Scientist: The target is a UTRA domain-containing protein from Actinomycetes: MIPESWREHRRDDDNELLGYIDELDGRFQARTLFGFPLGKAGDETIAEHLLDSLGLSYLAERWLLTIDGRDDPITVQIAETNPEVVTLRSVDYGYEGDYGTPFTLVVPASPSQLRPERPIA

The starting minibinder is: SAAREAIRALMERFEREGRPIVERFVESMEGSSGTGLDFVRADNELIEPTAALQKAAGRAGLPEEFRPLIEALSEEFLERMRRAWEERRRRQ

A model of the two together, with the target as the first chain:
């Protein structure tokens, strides 16, 4: 579940939800719709501009999912995200399960379990 | 050869099923209405054709050295979509 202390951040011109701003000890952390931290925590205006600049482009990236029983993570894509869960689907040709196998993580997803295949911010 | 013809048939099937998905997404990025959610939808719609391609290649008994060619087909669609998305983002 997205914490209530995290503030929604929406694009001014169309009101689209882009992610959240998480404030702790005067520092502001931009976060994706599923809670993954974007950039470093710091100035509020910088965190807001980061979300404005990225929009929802992070949803178009490939992500790496760590699952029990494997040494290497698998490549996944974001299938659906809401404040409670993020649904992923395997797009890893080397994964022993079927292409498209779904996985679900509780939001906010841990960066140790779900991370981008390449740097986003 | 028989293997080359089987690959060609699989490629044509994949193109027929996947191209409309990619073209619809690219068109939405060229218009004013496209979003990252549209990318997610298109990306998810490509899963079924991609899985079907992989299963069909397995049933045809294609040698392992053809696997990179099959994988490249699906990656070409994703690269087209990613490029269209990045191009739209730069204009905003």
């Amino acid at each position: 579940m997205i914490p209530e202390s995290w503030r929604e951040h929406r694009r001014d011109d169309d009101n689209e939800l882009l992610g959240y701003i998480d404030e702790l000890d005067g520092r502001f952390q931009a976060r994706t719709l599923f809670g993954f931290p974007l950039g470093k925590a710091g100035d509020e205006t910088i965190a807001e501009h980061l979300l404005d600049s990225l929009g929802l482009s992070y949803l178009a990236e490939r992500w790496l999912l760590t699952i029990d029983g494997r040494d290497d993570p698998i490549t996944v894509q974001i299938a659906e995200t809401n404040p409670e869960v993020v649904t992923l689907r395997s797009v890893d040709y080397g994964y022993e399960g079927d292409y498209g196998t779904p996985f679900t993580l509780v939001v906010p997803a841990s960066p140790s379990q779900l991370r981008p295949e390449r740097p986003i911010a | 050869s028989a293997a080359r013809e089987a690959i060609r048939a699989l490629m044509e099937r994949f193109e027929r099923e996947g191209r409309p998905i990619v073209e619809r997404f690219v068109e939405s990025m060229e218009g004013s209405s496209g979003t990252g959610l549209d990318f997610v939808r298109a990306d998810n719609e490509l899963i079924e054709p991609t899985a079907a391609l992989q299963k069909a290649a397995g049933r045809a008994g294609l040698p392992e050295e053809f696997r990179p060619l099959i994988e490249a087909l699906s990656e070409e669609f994703l690269e087209r979509m990613r490029r269209a998305w990045e191009e739209r983002r730069r204009r905003q």

Colleague: Every structure and outcome here is a computed prediction, not a measurement.

Scientist: Binder D43 forms a salt bridge with target R62, and both D43 and N44 hydrogen-bond to target Q77, with N44 also bonding to the backbone of A79. With D43A/N44L, would predicted binding suffer?

Colleague: No, it improves, and this becomes the running best. A43 rests on target Q77 and L44 on A79, while binder K55 gains a salt bridge to target D98. Nonpolar packing may suit this strand better than polar groups that must shed water.

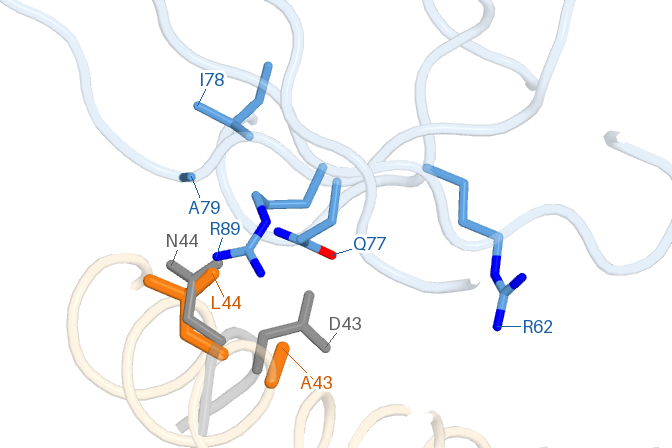
D43A/N44L near target R62, Q77 and A79, with old side chains gray, new ones orange and target residues blue. The close-ups each come from a single predicted structure, whose polar contacts are dashed; only those that persist from model to model count as bonds in the text.

Scientist: Binder F39 and R89 lie against target A60 and S57, respectively. Any predicted penalty from F39N/R89A?

Colleague: Yes, a large one. No reliable binding pose emerges. Both changes shrink side chains facing one target helix, which may leave it poorly covered.

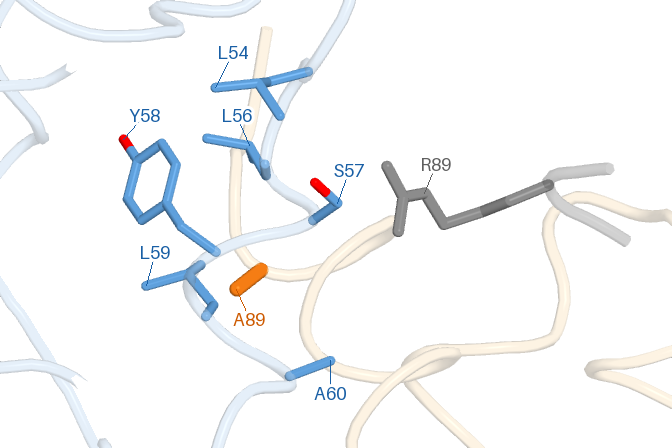
R89A laid onto the earlier pose, near target L54, S57 and A60.

Scientist: Binder Q54 touches target Y93 and Y99, and F39 is still on A60. How does F39Y/Q54F affect the modelled bound state?

Colleague: It is strongly destabilised, with no dependable pose. A rigid ring at 54 might crowd the tyrosines, but either change could be responsible.

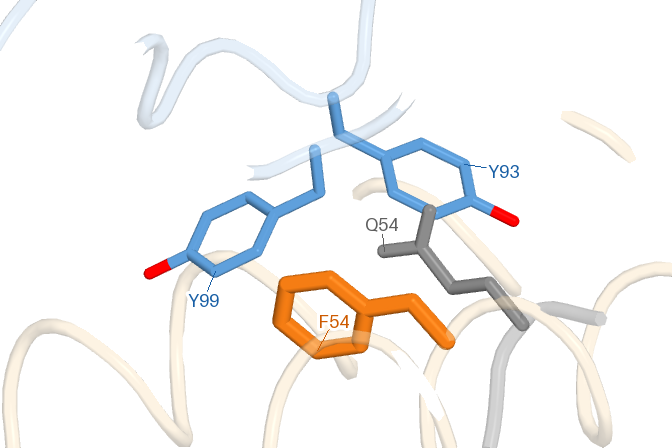
Q54F beside target Y93 and Y99.

Scientist: Binder V40 sits on target L59 and A79. Binder R82 hydrogen-bonds to the backbone of target A60, near the like-charged R62. Would V40F/R82F hurt predicted binding?

Colleague: Yes, badly. F40 additionally reaches target I78, but F82 makes no lasting contact, and binder L37 and A43 lose contacts. The ring at 40 may wedge its neighbours away, and the lost hydrogen bond may matter too.

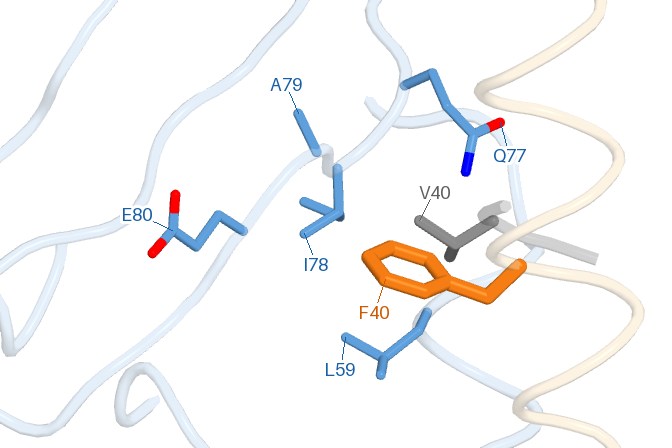
V40F near target L59, I78 and A79.

Scientist: F39V/R82Q alters the two binder residues on target A60. Is a penalty expected?

Colleague: A heavy one, and the binder's placement becomes uncertain. Both side chains are shorter, so they may no longer reach across.

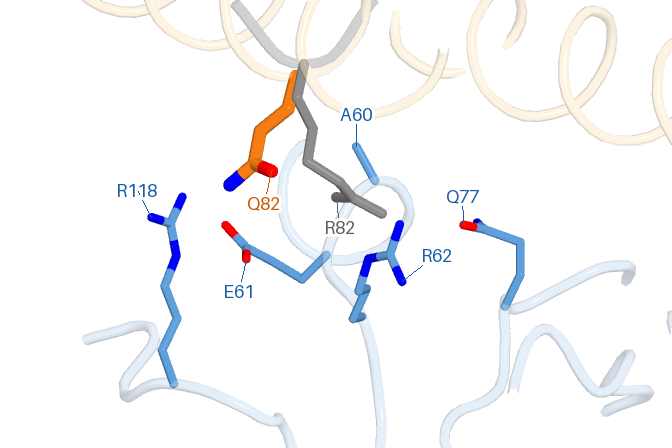
R82Q laid onto the earlier pose, near target A60, E61 and R62.

Scientist: Binder T35, in a loop, grazes target R11, while W85 covers target S57 and A60. What does T35Y/W85I do to the predicted complex?

Colleague: It destabilises it greatly, leaving no convincing pose. Isoleucine probably cannot replace tryptophan's broad face, though the loop change could contribute.

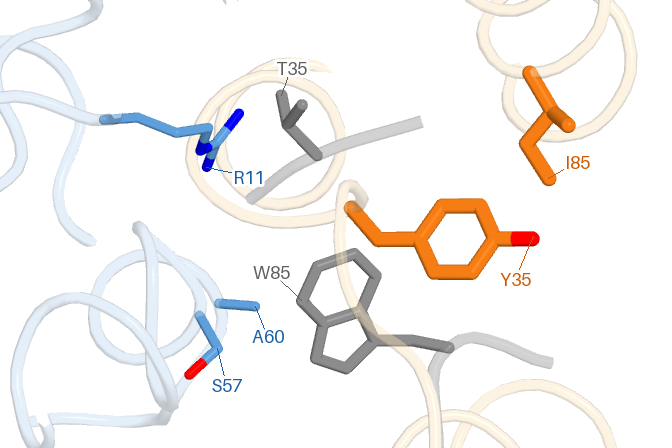
T35Y/W85I laid onto the earlier pose, near target R11, S57 and A60.

Scientist: Binder A43 rests on target Q77, and E86 forms a salt bridge with target R118. Would modelled binding suffer with A43G/E86L?

Colleague: Yes. G43 only brushes Q77, and L86 has no stable partner. Besides those losses, glycine may loosen the binder's helix.

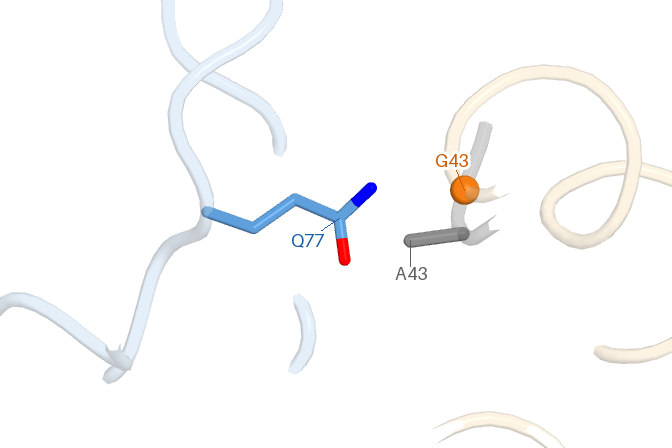
A43G beside target Q77.

Scientist: Binder R82 meets target A60 and R62, and binder R89 meets S57. Any predicted cost to R82D/R89Y?

Colleague: A severe one, with no trustworthy pose. Aspartate might seem a good partner for target R62, but it is short and cannot donate arginine's hydrogen bond. The tyrosine's share of the loss is unknown.

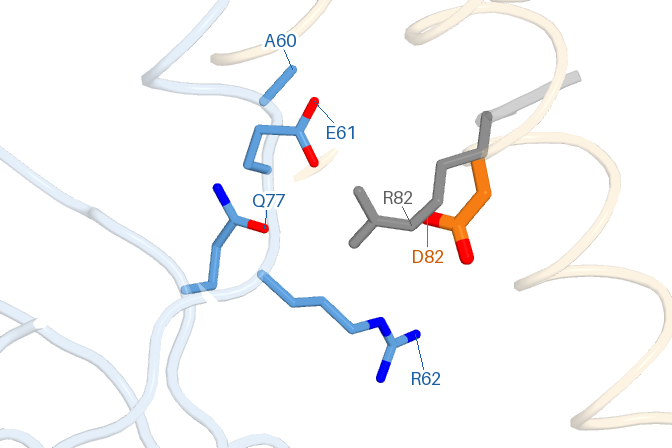
R82D laid onto the earlier pose, near target A60, E61 and R62.

Scientist: Binder T50 leans on target Y99, and F39 on A60. How would you characterise the modelled bound state with F39W/T50S?

Colleague: Much less stable, and without a settled pose. Tryptophan may be too bulky at 39, while serine removes a methyl group that could help pack against Y99.

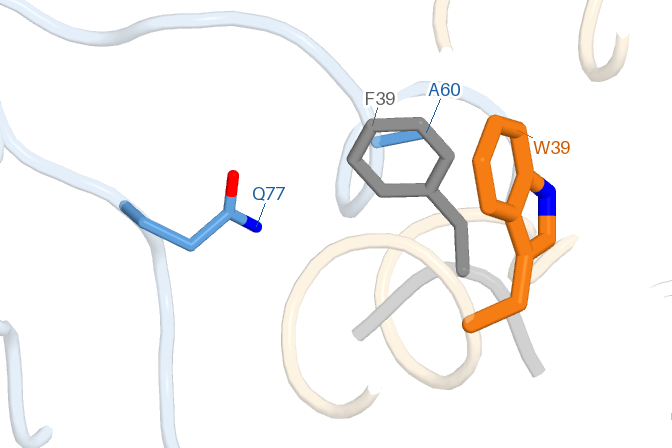
F39W laid onto the earlier pose, near target A60 and Q77.

Scientist: F39I/K55G changes that A60 contact and the binder lysine paired with target D98. Is binding expected to suffer?

Colleague: Yes. I39 still touches A60, but the D98 salt bridge goes, as does the one from binder E86 to target R118. Losing those charge pairs and putting glycine in a helix could both contribute.

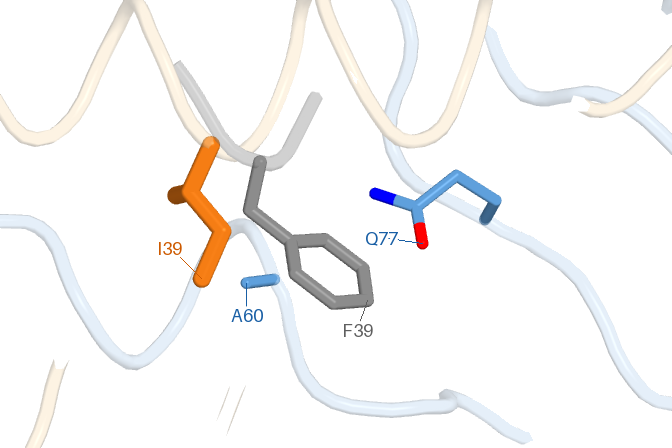
F39I near target A60 and Q77.

Scientist: Binder K55 and E86 pair with target D98 and R118. Any computed penalty from K55Y/E86Q?

Colleague: Yes, a penalty. Neither neutral replacement holds a target contact. Binder E79 picks up a salt bridge to target R62, but that apparently cannot compensate.

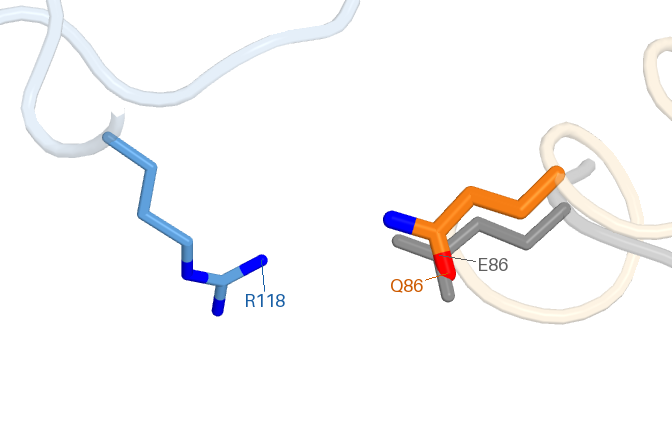
E86Q near target R118.

Scientist: Binder L37 touches target L56 and L59, and Q54 touches Y93 and Y99. What is the predicted impact of L37W/Q54N on the bound state?

Colleague: It is stabilised, so this is the new running best. W37 keeps both leucines and extends to target L33, E80 and T81. N54 retains only Y93, and binder E79 pairs with target R62. The large ring probably fills a partly hydrophobic patch that leucine left open, although neither change appears alone.

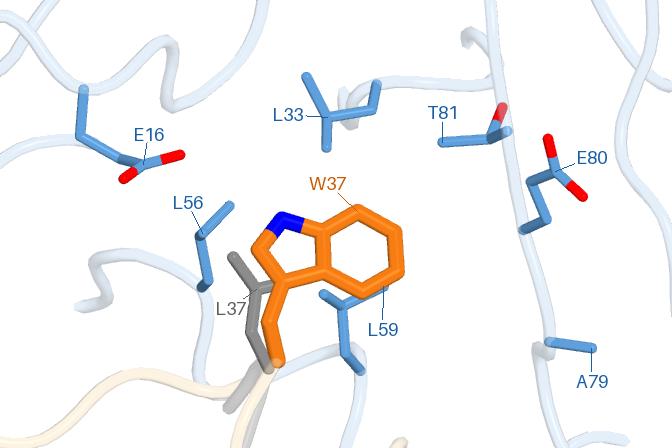
L37W among target L33, L56, L59, E80 and T81.

Scientist: Binder L44 lies on target A79, and E71 on Y93. Would L44V/E71D weaken predicted binding?

Colleague: It would. Both shorter residues keep their partners, but binder W37 loses target E80 and binder R82 loses R62. The fit may shift a little, and valine and aspartate are also poorer helix formers.

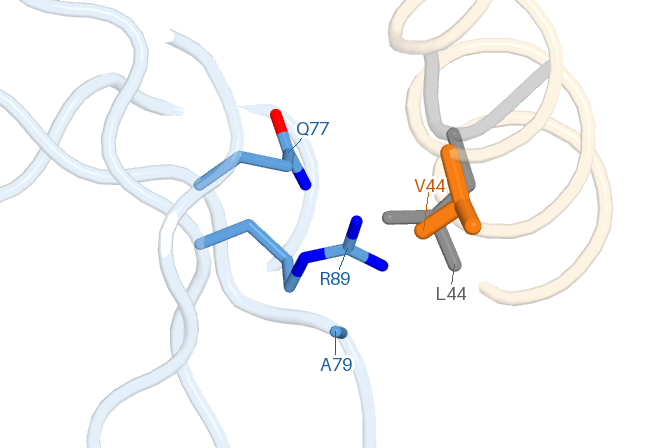
L44V near target Q77, A79 and R89.

Scientist: Binder I47 nestles against target R89, Y99 and G100. The binder's own R89 now hydrogen-bonds to the backbone of target S53 and L54. Any predicted penalty from I47T/R89S?

Colleague: Yes, a steep one. T47 keeps only Y99, and S89 loses its hold on the target. The variant gives up both hydrophobic packing and backbone bonds, which likely explains the drop.

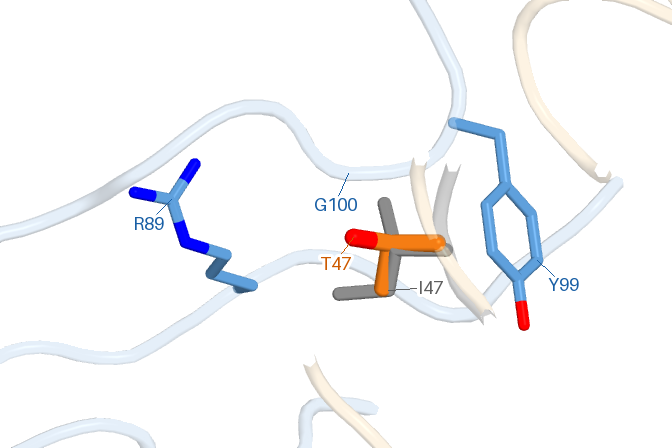
I47T near target R89, Y99 and G100.

Scientist: Binder F39 sits on target A60, and L78 just brushes target Y99. How does the modelled bound state respond to F39Y/L78F?

Colleague: It becomes more stable, and this takes over as the running best. Y39 stays on A60, while F78 only skims target R62 and Y99. Elsewhere, binder I47 gains target V91 and binder E48 pairs with target R89, though other contacts disappear, so the cause is unclear. Tyrosine is tolerated at 39 here, which casts suspicion on Q54F in the earlier pairing, albeit in a different background.

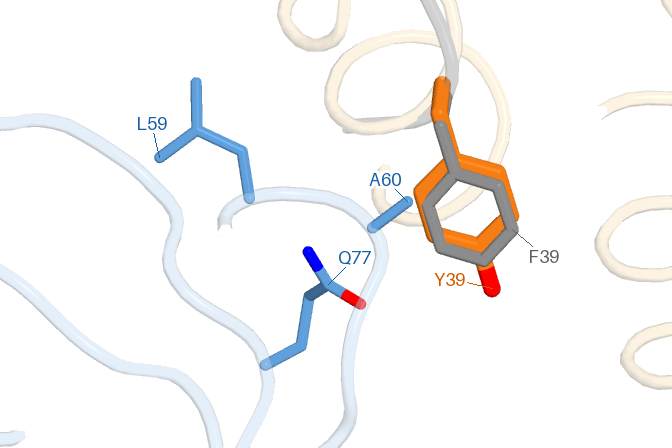
F39Y near target L59, A60 and Q77.

Scientist: Binder Y39 and L44 rest on target A60 and A79. Would predicted binding suffer with Y39W/L44Y?

Colleague: Yes, greatly. W39 keeps A60, but Y44 leaves A79 to hydrogen-bond with target R89, and binder W37 loses E80. The larger rings may not fit, and a new hydrogen bond does not rescue the variant.

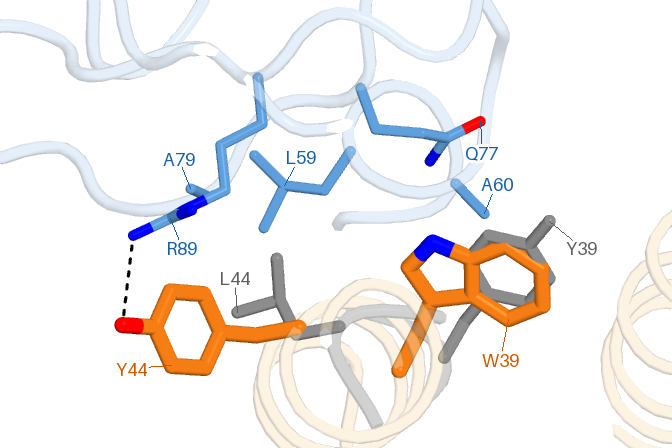
Y39W/L44Y near target A60, A79 and R89.

Scientist: Binder A43 touches target Q77, while E76 has no regular target contact. Is there a modelled cost to A43D/E76R?

Colleague: There is. D43 touches Q77 without recovering its original salt bridge to target R62, and R76 finds no partner. An unpaired charge at the interface may be the problem, consistent with the earlier gain when D43 and N44 were replaced.

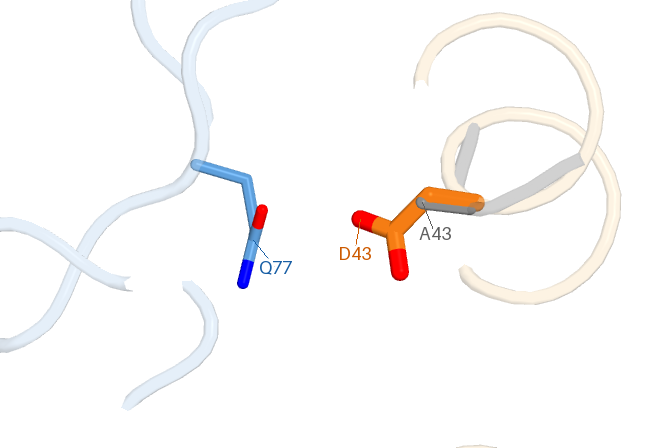
A43D beside target Q77.

Scientist: Binder G36 lightly touches target L56 and L59, as F78 does R62 and Y99. What happens to the predicted bound state with G36Q/F78H?

Colleague: It is destabilised. Q36 packs against target L56 and S57, and H78 merely grazes R62. Binder W37 loses target E80 and T81, and I47 loses V91. A side chain at 36 may nudge the neighbouring tryptophan out of place.

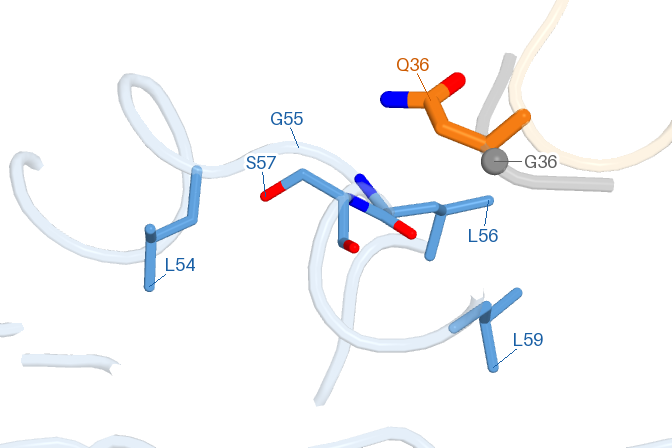
G36Q near target L56, S57 and L59.

Scientist: Which design is best overall?

Colleague: The one carrying L37W/F39Y/D43A/N44L/Q54N/L78F. It is predicted to bind far better than the start, with a confidently modelled interface: SAAREAIRALMERFEREGRPIVERFVESMEGSSGTGWDYVRAALELIEPTAALNKAAGRAGLPEEFRPLIEALSEEFFERMRRAWEERRRRQ

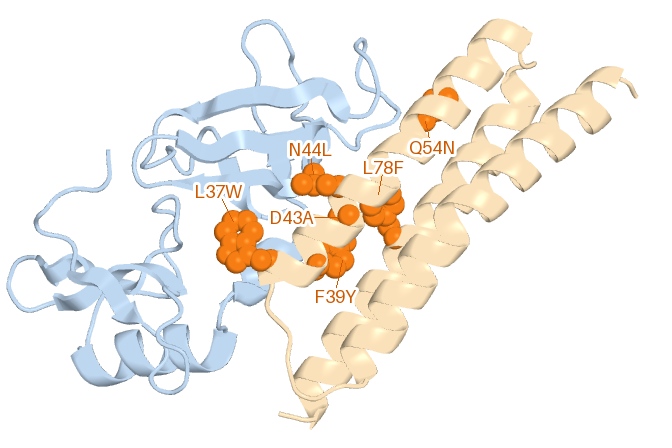
The final complex, with the target pale blue, the binder pale orange and changed side chains as orange spheres.

Scientist: So what does this target want from a binder?

Colleague: The changes came in pairs, so single-position preferences are inferences. The predictions favor a largely nonpolar face on the binder's second helix. That means a big aromatic at 37 over target L33, L56 and L59, tyrosine or phenylalanine at 39 on A60, and compact V40 and A43. It also means medium aliphatic residues at 44, on target A79, and 47, on V91 and Y99.

On the third helix, they favor keeping W85 over target S57 and A60, along with arginines at 82 and 89. Binder E48, K55, E75 and E86 supply charge partners for target R89, D98, R62 and R118, while binder N54, E71 and S74 surround target Y93.

They disfavor extra bulk at 36, 40 and 44, tryptophan at 39, aspartate at 43, new glycines within helices, and trimming I47 or W85. An added contact seems to help only when the surrounding fit survives.